# Antibody interface edits against ribosome hibernation promotion factor

The target was ribosome hibernation promotion factor: MQIEISTRHGELSAAQQKYLSDKAEKLTKFGRLMAIEIAVAHEKNAWDVEILVSAEHKHDFVAREVGPTPEAATDQCLHKIENQLRRYKEKSQNHKGDVPQGGYPSRSGDQAQPGEPS

The starting antibody Fv, numbered sequentially along each chain, was: VH: QVQLQESGAGLVKPSETLSLTCGVAGGSISDYHHSWIRQPPGKGLEWIGEIAPGGSTDYNPSLKSRVTISVDTSKSQFSLKLSSVTAADTAVYYCARIELGDIFGDLSVYWGQGTLVTVSS VL: DIQMTQSPSILSASVGDRVTITCRASQSISNWLAWYQQKPGKAPTLVIYDASNLQSGVPSRFSGTESGTEFTLTISSLQPDDFATYYCQQRYDDVNTFGQGTKLEIK

Here is the predicted structure of the unmutated complex.
């Protein structure tokens, strides 16, 4: 699993990069993730952070937030992604007993749409 | 199968640092979460903390000021240090490996056998 | 942090009884609840994860259910091997709190 931080505008200190990386890594409590990509931009008086989480089987989870600091915007993004991951896992577990269809719905199930807030 | 074994001093003096190591055999240490749990004699389980594959940690708030969990991937080991111990830290200490599948996967938890650490003068 | 309250603390029962052990969370934890069994002198073993999923190798007489913040472990027909101490653990937040335990004793 790989965590990548990119900065399109502005700079992050070493301490800020560590903060973002450490916080994003806590998402691994939900299971094995393939990659976490954090894109940061500082424009005017705000920090724009976008986080993409890639799981197995092409499931992606995304959030974008704007905040007064990169840490604050990142925390908000991660909160949204955690909510998406919890819902996705709960729906997946509820479907373990739903067997009698031909072909398992292994592709992108509709109730498993990554990236929707709430 | 994954096997865990605690090791370290079984007797620690008050005010000193309790130090334990957990050896992990039968799998990569760097892909999983690892945890320390303790149990005072005749009492319940107390979660001490957990370390994620990339090294980030979470600790029990009541112990956070005194606890450090770390990983040595080259030795397939993770460790516990608990500073400034008192008799209240006397317990059986367990290490555990937490295997999370993908986000659709099952949970597995592998425990060491536990080691008693006594804090006494 | 999230507190887990188990009841009863001690449960006396006979072989063949149906027994229930309850764990209540201080806030919503969804289904992120595990049950462990511990025999004297041994490490705990996972019985149930995600509130109701039976761990591989665990007999089918064990089951778990949830209602709101209340979680129940049920053993439908108690066997001699089932006398042990049982713990719930929430895994919802970053601090994974255990309940205080329920000792299941032979009557």
């Amino acid at each position: 699993m790989q965590i990548e931080i990119s900065t399109r505008h502005g700079e992050l200190s070493a301490a800020q990069q560590k903060y973002l990386s450490d916080k994003a890594e806590k998402l691994t409590k939900f299971g094995r993730l393939m990659a976490i990509e954090i894109a940061v931009a500082h424009e005017k008086n705000a920090w724009d952070v976008e986080i993409l989480v890639s799981a197995e089987h092409k499931h992606d989870f995304v959030a974008r937030e704007v905040g007064p600091t990169p840490e604050a915007a990142t925390d908000q993004c991660l909160h949204k992604i955690e909510n998406q991951l919890r819902r996705y896992k709960e729906k997946s577990q509820n479907h373990k007993g739903d067997v009698p269809q031909g072909g398992y719905p292994s592709r992108s199930g509709d109730q498993a749409q990554p990236g929707e807030p709430s | 199968q994954v096997q865990l074994q605690e090791s370290g001093a079984g007797l620690v003096k008050p005010s000193e640092t309790l130090s334990l190591t957990c050896g992990v055999a039968g799998g990569s240490i760097s892909d999983y979460h690892h945890s320390w749990i303790r149990q005072p004699p005749g009492k319940g389980l107390e979660w001490i903390g957990e370390i994620a594959p990339g090294g980030s940690t979470d600790y029990n708030p009541s112990l956070k000021s005194r606890v450090t969990i770390s990983v040595d991937t080259s030795k397939s080991q993770f460790s516990l240090k608990l500073s400034s111990v008192t008799a209240a830290d006397t317990a059986v200490y367990y290490c555990a490996r937490i295997e999370l599948g993908d986000i659709f996967g099952d949970l597995s938890v592998y425990w060491g056998q536990g080691t008693l650490v006594t804090v006494s003068s | 942090d999230i507190q887990m309250t188990q009841s009863p603390s001690i449960l006396s029962a006979s072989v063949g009884d149906r027994v229930t052990i309850t764990c209540r969370a201080s806030q919503s934890i969804s289904n992120w609840l595990a049950w462990y069994q511990q025999k004297p002198g041994k490490a705990p073993t996972l019985v149930i994860y995600d509130a109701s999923n039976l761990q591989s190798g665990v007999p089918s007489r064990f089951s778990g259910t949830e209602s709101g913040t209340e979680f129940t472990l049920t053993i439908s027909s108690l066997q001699p091997d089932d006398f042990a101490t049982y713990y719930c653990q929430q895994r919802y937040d970053d601090v994974n709190t255990f309940g205080q335990g329920t000792k299941l004793e032979i009557k």

All structures and outcomes were computed rather than measured, so each ranking was a prediction drawn from a modelled interface.

## CDR-H1 and the CDR3 loops

The first design carried heavy-chain H33Y in CDR-H1, where the histidine lay against target T28 and hydrogen-bonded to it. It ranked lower than the parent, meaning the best design so far, and the histidine stayed. The tyrosine could not be placed reliably, so a poor fit of its larger ring was only a possible explanation.

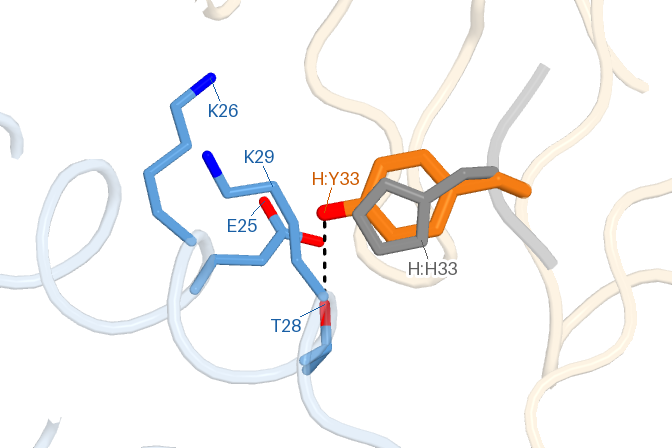
Heavy-chain H33Y, with the old side chain in gray, the new one in orange and target E25, K26, T28 and K29 in blue. Throughout, dashed lines are the polar contacts of just the one model drawn; some don't hold up in repeat predictions, and the text doesn't count them.

Light-chain D93Q replaced a CDR-L3 aspartate that only grazed target K29. The ranking hardly moved, and the edit was not kept. Glutamine found no stable contact. Elsewhere, new packing by heavy-chain S56 and light-chain W32 may have offset a lost backbone hydrogen bond between light-chain Y92 and target R86.

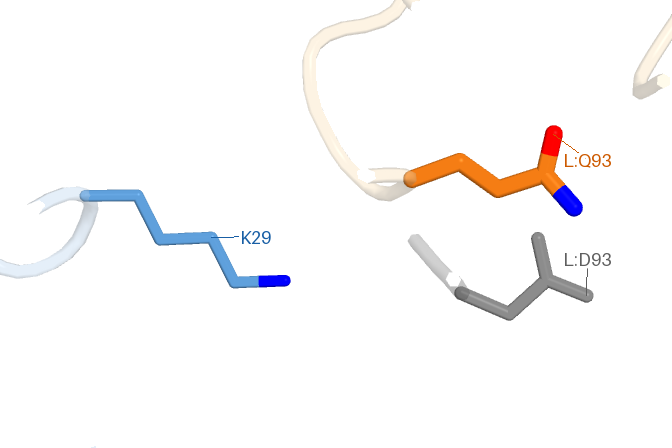
Light-chain D93Q beside target K29.

In CDR-H3, heavy-chain D102N neutralized an aspartate lying close to the like charge of target E56. This design ranked level with the parent and was set aside. Asparagine packed against target E56 and hydrogen-bonded to it, an apparently better match that left the unchanged ranking unexplained.

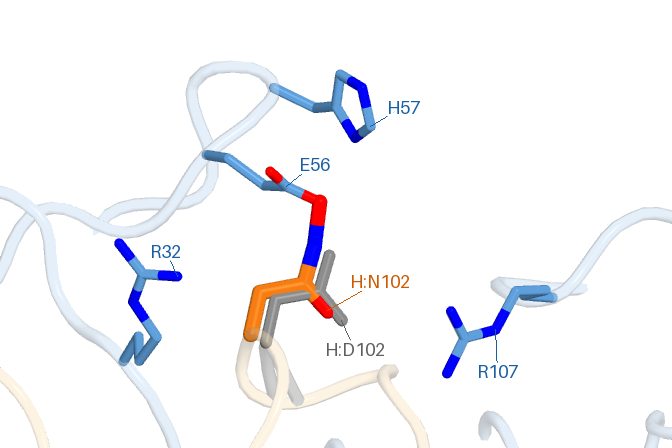
Heavy-chain D102N with target R32, E56, H57 and R107.

Heavy-chain F104Y added a hydroxyl to a CDR-H3 ring that rested on target Y88 and S92. With the ranking about the same, phenylalanine was retained. Tyrosine kept only the packing on target S92, while light-chain Y49 gained a hydrogen bond to target K96 and light-chain Y92 lost its backbone bond to target R86. These changes may have cancelled out.

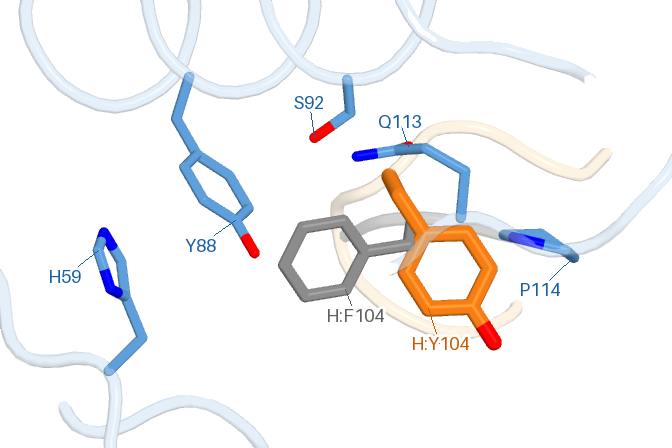
Heavy-chain F104Y with target H59, Y88 and S92.

## CDR-H2 and CDR-H3

Heavy-chain G54L placed a side chain on a CDR-H2 glycine whose contact had been a backbone hydrogen bond to target E25. The design ranked higher and became the parent. Leucine preserved that bond and packed against target M1, I3 and E25, and heavy-chain S56 also settled against target E25. The gain probably came from covering nonpolar surface that glycine could not reach.

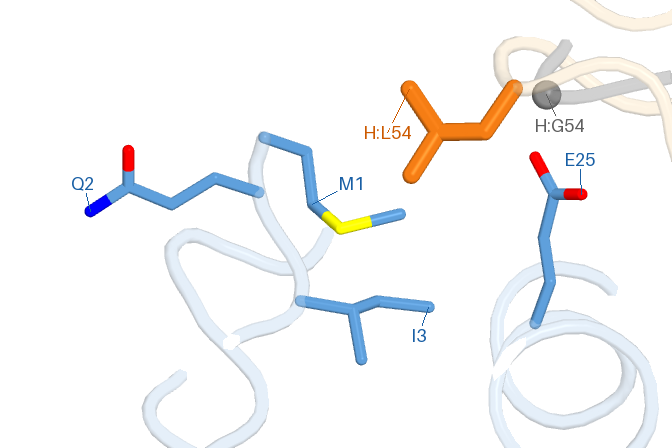
Heavy-chain G54L with target M1, Q2, I3 and E25.

In the same loop, heavy-chain S56K replaced a serine that touched target D22 and E25 and held the latter through backbone and side-chain hydrogen bonds. It ranked far lower and was discarded. The lysine had no dependable modelled position. Although acidic neighbours might seem to invite a positive charge, this site may have needed a short hydrogen-bonding group.

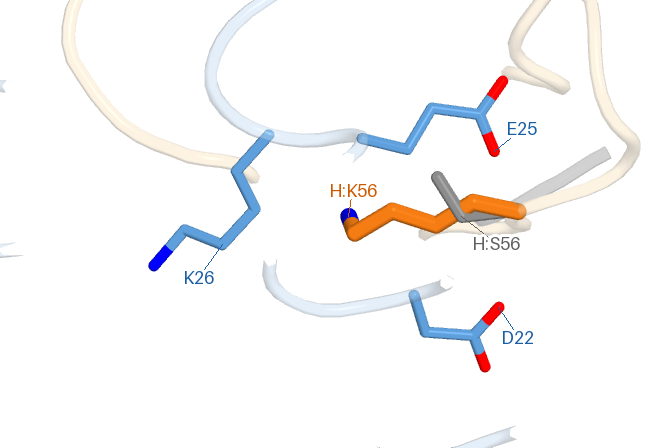
Heavy-chain S56K with target D22, E25 and K26.

Heavy-chain I103V shortened a CDR-H3 side chain nestled against target A55, F61 and Y88. No clear change in rank followed, and isoleucine stayed. Valine contacted target L85 and Y88, while heavy-chain D102 gained a hydrogen bond to target H57. The hydrophobic patch seemed able to accommodate a smaller nonpolar group.

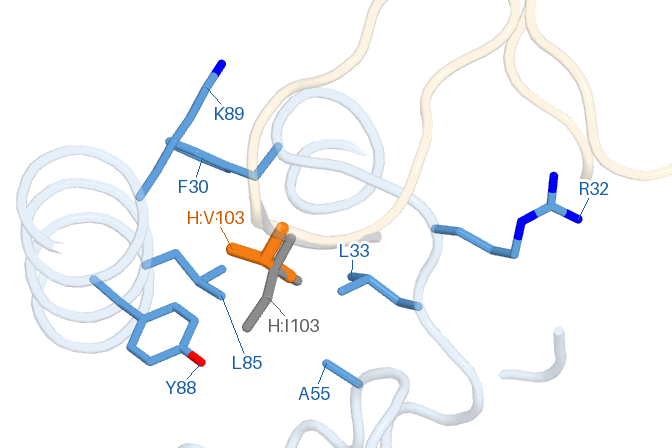
Heavy-chain I103V with target F30, A55, L85 and Y88.

Heavy-chain G101D introduced an acid where the CDR-H3 backbone hydrogen-bonded to the backbone of target R32. The design ranked alongside the parent and was not adopted. Aspartate merely brushed the arginine, forming no salt bridge, and both the backbone bond and the packing of heavy-chain L100 on target K29 disappeared. Why these losses cost so little was unclear.

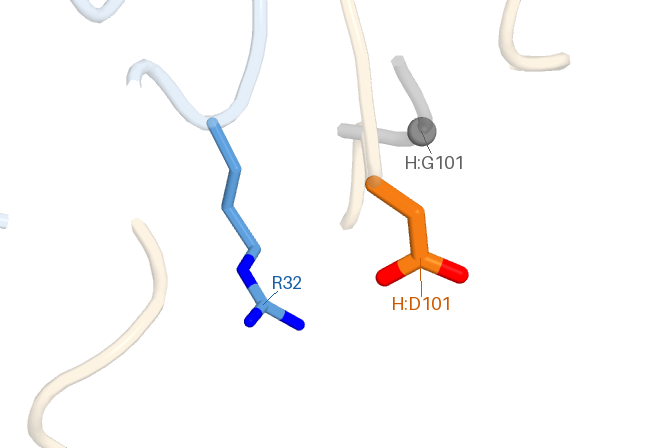
Heavy-chain G101D beside target R32.

Heavy-chain A52Y enlarged a CDR-H2 alanine that touched target E25. This design ranked higher, giving a new parent that also held heavy-chain L54. Tyrosine lay across target E25 and K26, and hydrogen bonds appeared from heavy-chain S56 to target D22 and from heavy-chain D102 to target H57. The longer side chain probably helped by covering the aliphatic stems of the charged helix residues.

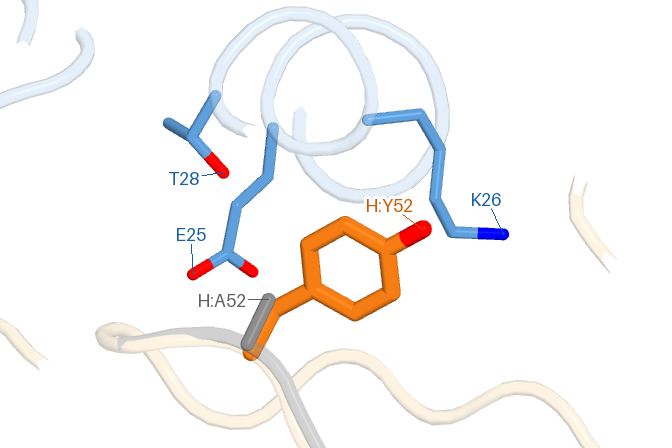
Heavy-chain A52Y with target E25, K26 and T28.

## Contacts around target E25, K29 and R86

In CDR-L1, light-chain S30D replaced a serine hydrogen-bonded to target E90. The rank was essentially unchanged, so the parent stood. Aspartate formed a salt bridge with target R86 but sat near the negative charge of target E90. That repulsion, along with contacts lost by heavy-chain D102 and light-chain W32, may have consumed the benefit.

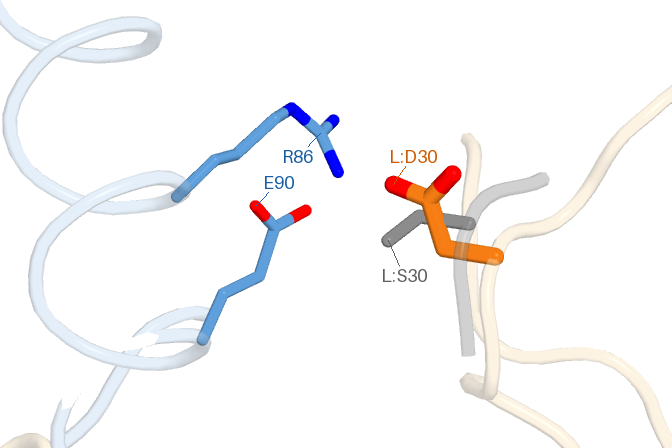
Light-chain S30D with target R86 and E90.

Heavy-chain P53H exchanged a CDR-H2 proline that made only glancing contact with target E25 and T28. The result ranked lower and was dropped. Histidine packed against target T28 and made a backbone hydrogen bond to target E25, whereas light-chain Y92 lost its backbone bond to target K29. The local contacts did not explain the decline, though proline may have helped hold the loop in shape.

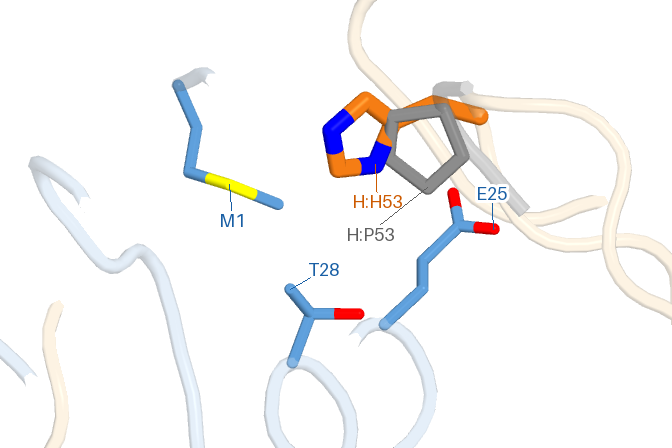
Heavy-chain P53H with target M1, E25 and T28.

Light-chain Y92D altered a CDR-L3 tyrosine that leaned on target R86 and made a backbone hydrogen bond to target K29. It ranked about equal to the parent, which was retained. Aspartate made backbone bonds to both residues and a salt bridge to the arginine, apparently trading ring packing for a charge pair of similar value.

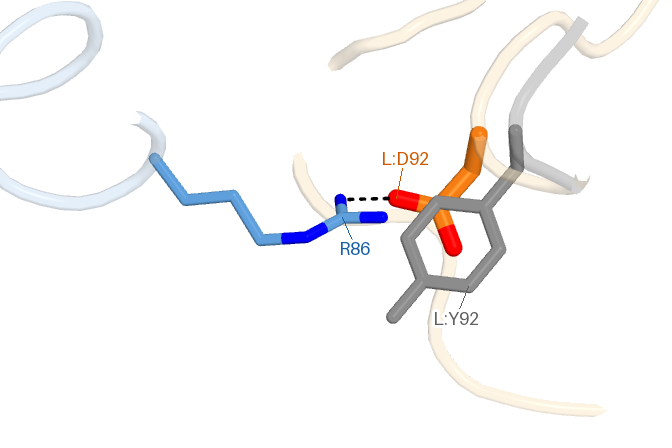
Light-chain Y92D beside target R86.

Heavy-chain L100I moved the branch point of a CDR-H3 residue that contacted target K29 and G31 and made a backbone hydrogen bond to target R32. The ranking held steady, and leucine was kept. Isoleucine preserved the packing but not the bond, while light-chain W32 lost contact with target K89 and light-chain D94 lost its salt bridge to target K29. The preserved packing may have mattered more than these losses.

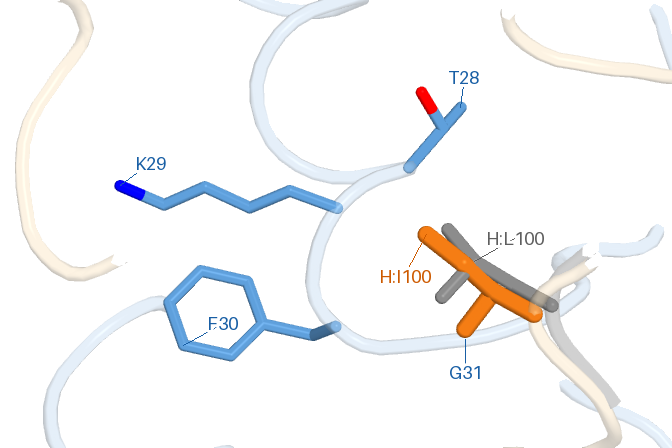
Heavy-chain L100I with target T28, K29, F30 and G31.

Heavy-chain Y52R replaced the CDR-H2 tyrosine lying across target E25 and K26. Ranking neither clearly higher nor lower, the design did not displace the parent. Arginine covered the same residues despite the like charge of target K26, and light-chain D94 gained packing there as heavy-chain S56 and D102 lost some contacts. The comparison with alanine and tyrosine suggested that reach mattered more than aromaticity.

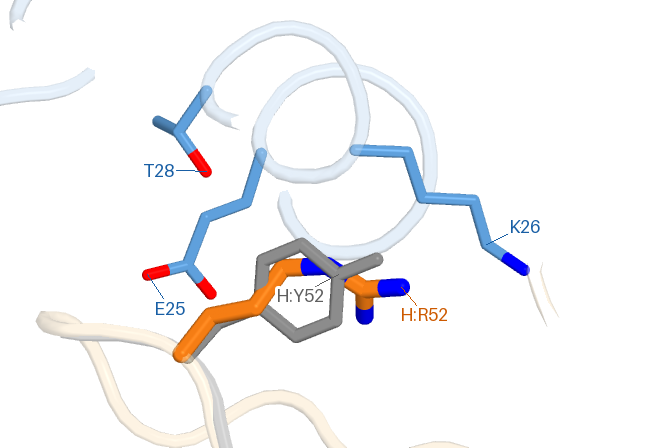
Heavy-chain Y52R with target E25, K26 and T28.

## The surface around target F30 and the light-chain loops

Heavy-chain I103M put a flexible side chain in place of the CDR-H3 isoleucine, which in this parent touched target F61 and Y88. The two designs ranked alike, and isoleucine remained. Methionine lay against target F30, L85 and Y88. As with valine, the patch appeared to accept a different nonpolar shape, with target Y88 the constant partner.

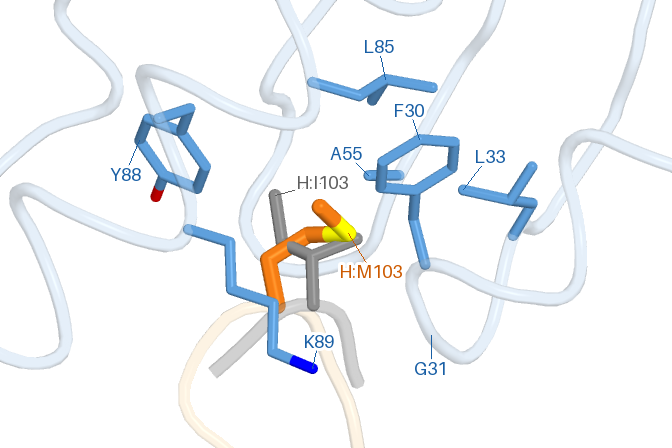
Heavy-chain I103M with target F30, A55, L85 and Y88.

Light-chain W32D substituted a small acid for the CDR-L1 tryptophan resting on target F30 and K89. The design ranked higher and took over as parent. Aspartate gave up the ring's packing and formed salt bridges with target R86 and K89. These basic residues, about a helical turn apart, were probably better served by an opposite charge than by aromatic bulk.

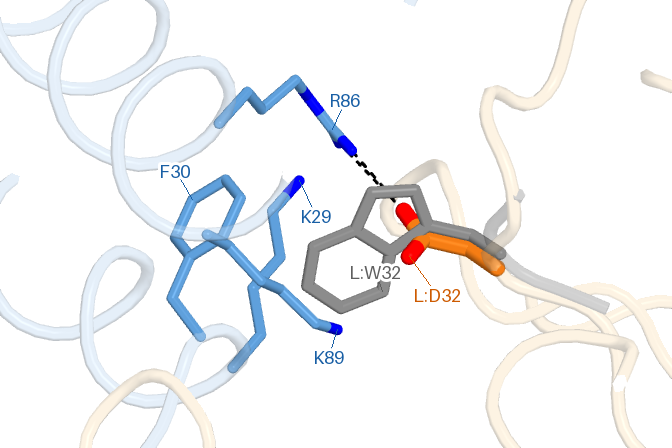
Light-chain W32D with target K29, F30, R86 and K89.

Light-chain V95T changed a CDR-L3 valine that had no persistent contact with the target. Its rank was much the same as the parent's, and the edit was left out. Threonine likewise made no lasting contact, which probably explained the indifference. Elsewhere, heavy-chain F104 and light-chain N31 gained contacts with target K89, and light-chain D50 lost its hydrogen bond to target Q93.

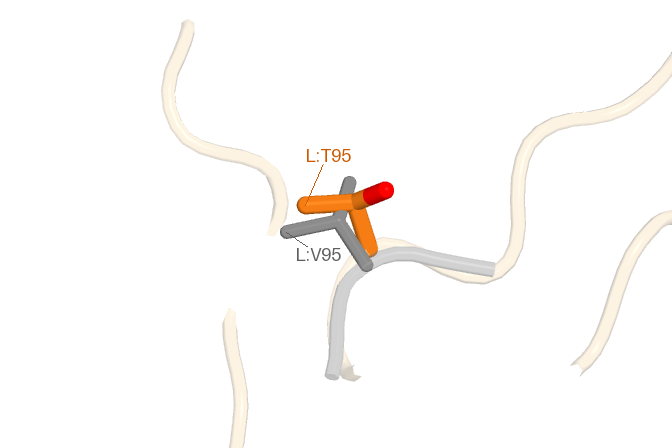
Light-chain V95T, with no target residue near enough to be drawn.

## The whole interface

The best design combined heavy-chain G54L, heavy-chain A52Y and light-chain W32D. It ranked far higher than the starting antibody, and its interface was predicted with confidence.

Its sequence was: VH: QVQLQESGAGLVKPSETLSLTCGVAGGSISDYHHSWIRQPPGKGLEWIGEIYPLGSTDYNPSLKSRVTISVDTSKSQFSLKLSSVTAADTAVYYCARIELGDIFGDLSVYWGQGTLVTVSS VL: DIQMTQSPSILSASVGDRVTITCRASQSISNDLAWYQQKPGKAPTLVIYDASNLQSGVPSRFSGTESGTEFTLTISSLQPDDFATYYCQQRYDDVNTFGQGTKLEIK

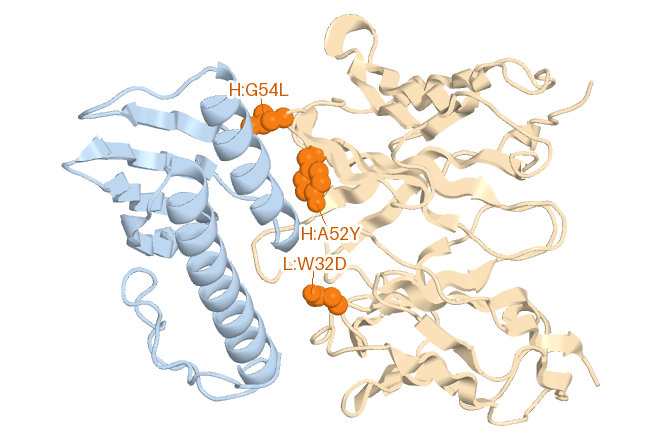
The final complex, with the target in pale blue, the binder in pale orange and side chains that differ from the start as orange spheres.

Around target E25 and K26, the predictions favored broader packing by CDR-H2: a large side chain at heavy-chain position 52, either tyrosine or arginine, and a leucine at heavy-chain position 54 reaching target M1 and I3. They also favored keeping heavy-chain H33 against target T28, proline at heavy-chain position 53 and the small, hydrogen-bonding heavy-chain S56. Heavy-chain D58, never edited, paired with target K26.

On the basic surface formed by target R86 and K89, the predictions favored an acid at light-chain position 32, alongside the existing light-chain D50. The hydrophobic patch around target Y88 accepted isoleucine, valine or methionine at heavy-chain position 103, next to an aromatic ring at heavy-chain position 104.

The substitutions to avoid, by these predictions, were tyrosine at heavy-chain position 33, histidine at heavy-chain position 53 and especially lysine at heavy-chain position 56. Acids at light-chain positions 30 and 92 or heavy-chain position 101 brought no advantage. Added charge improved predicted binding only where it formed salt bridges with both target R86 and K89.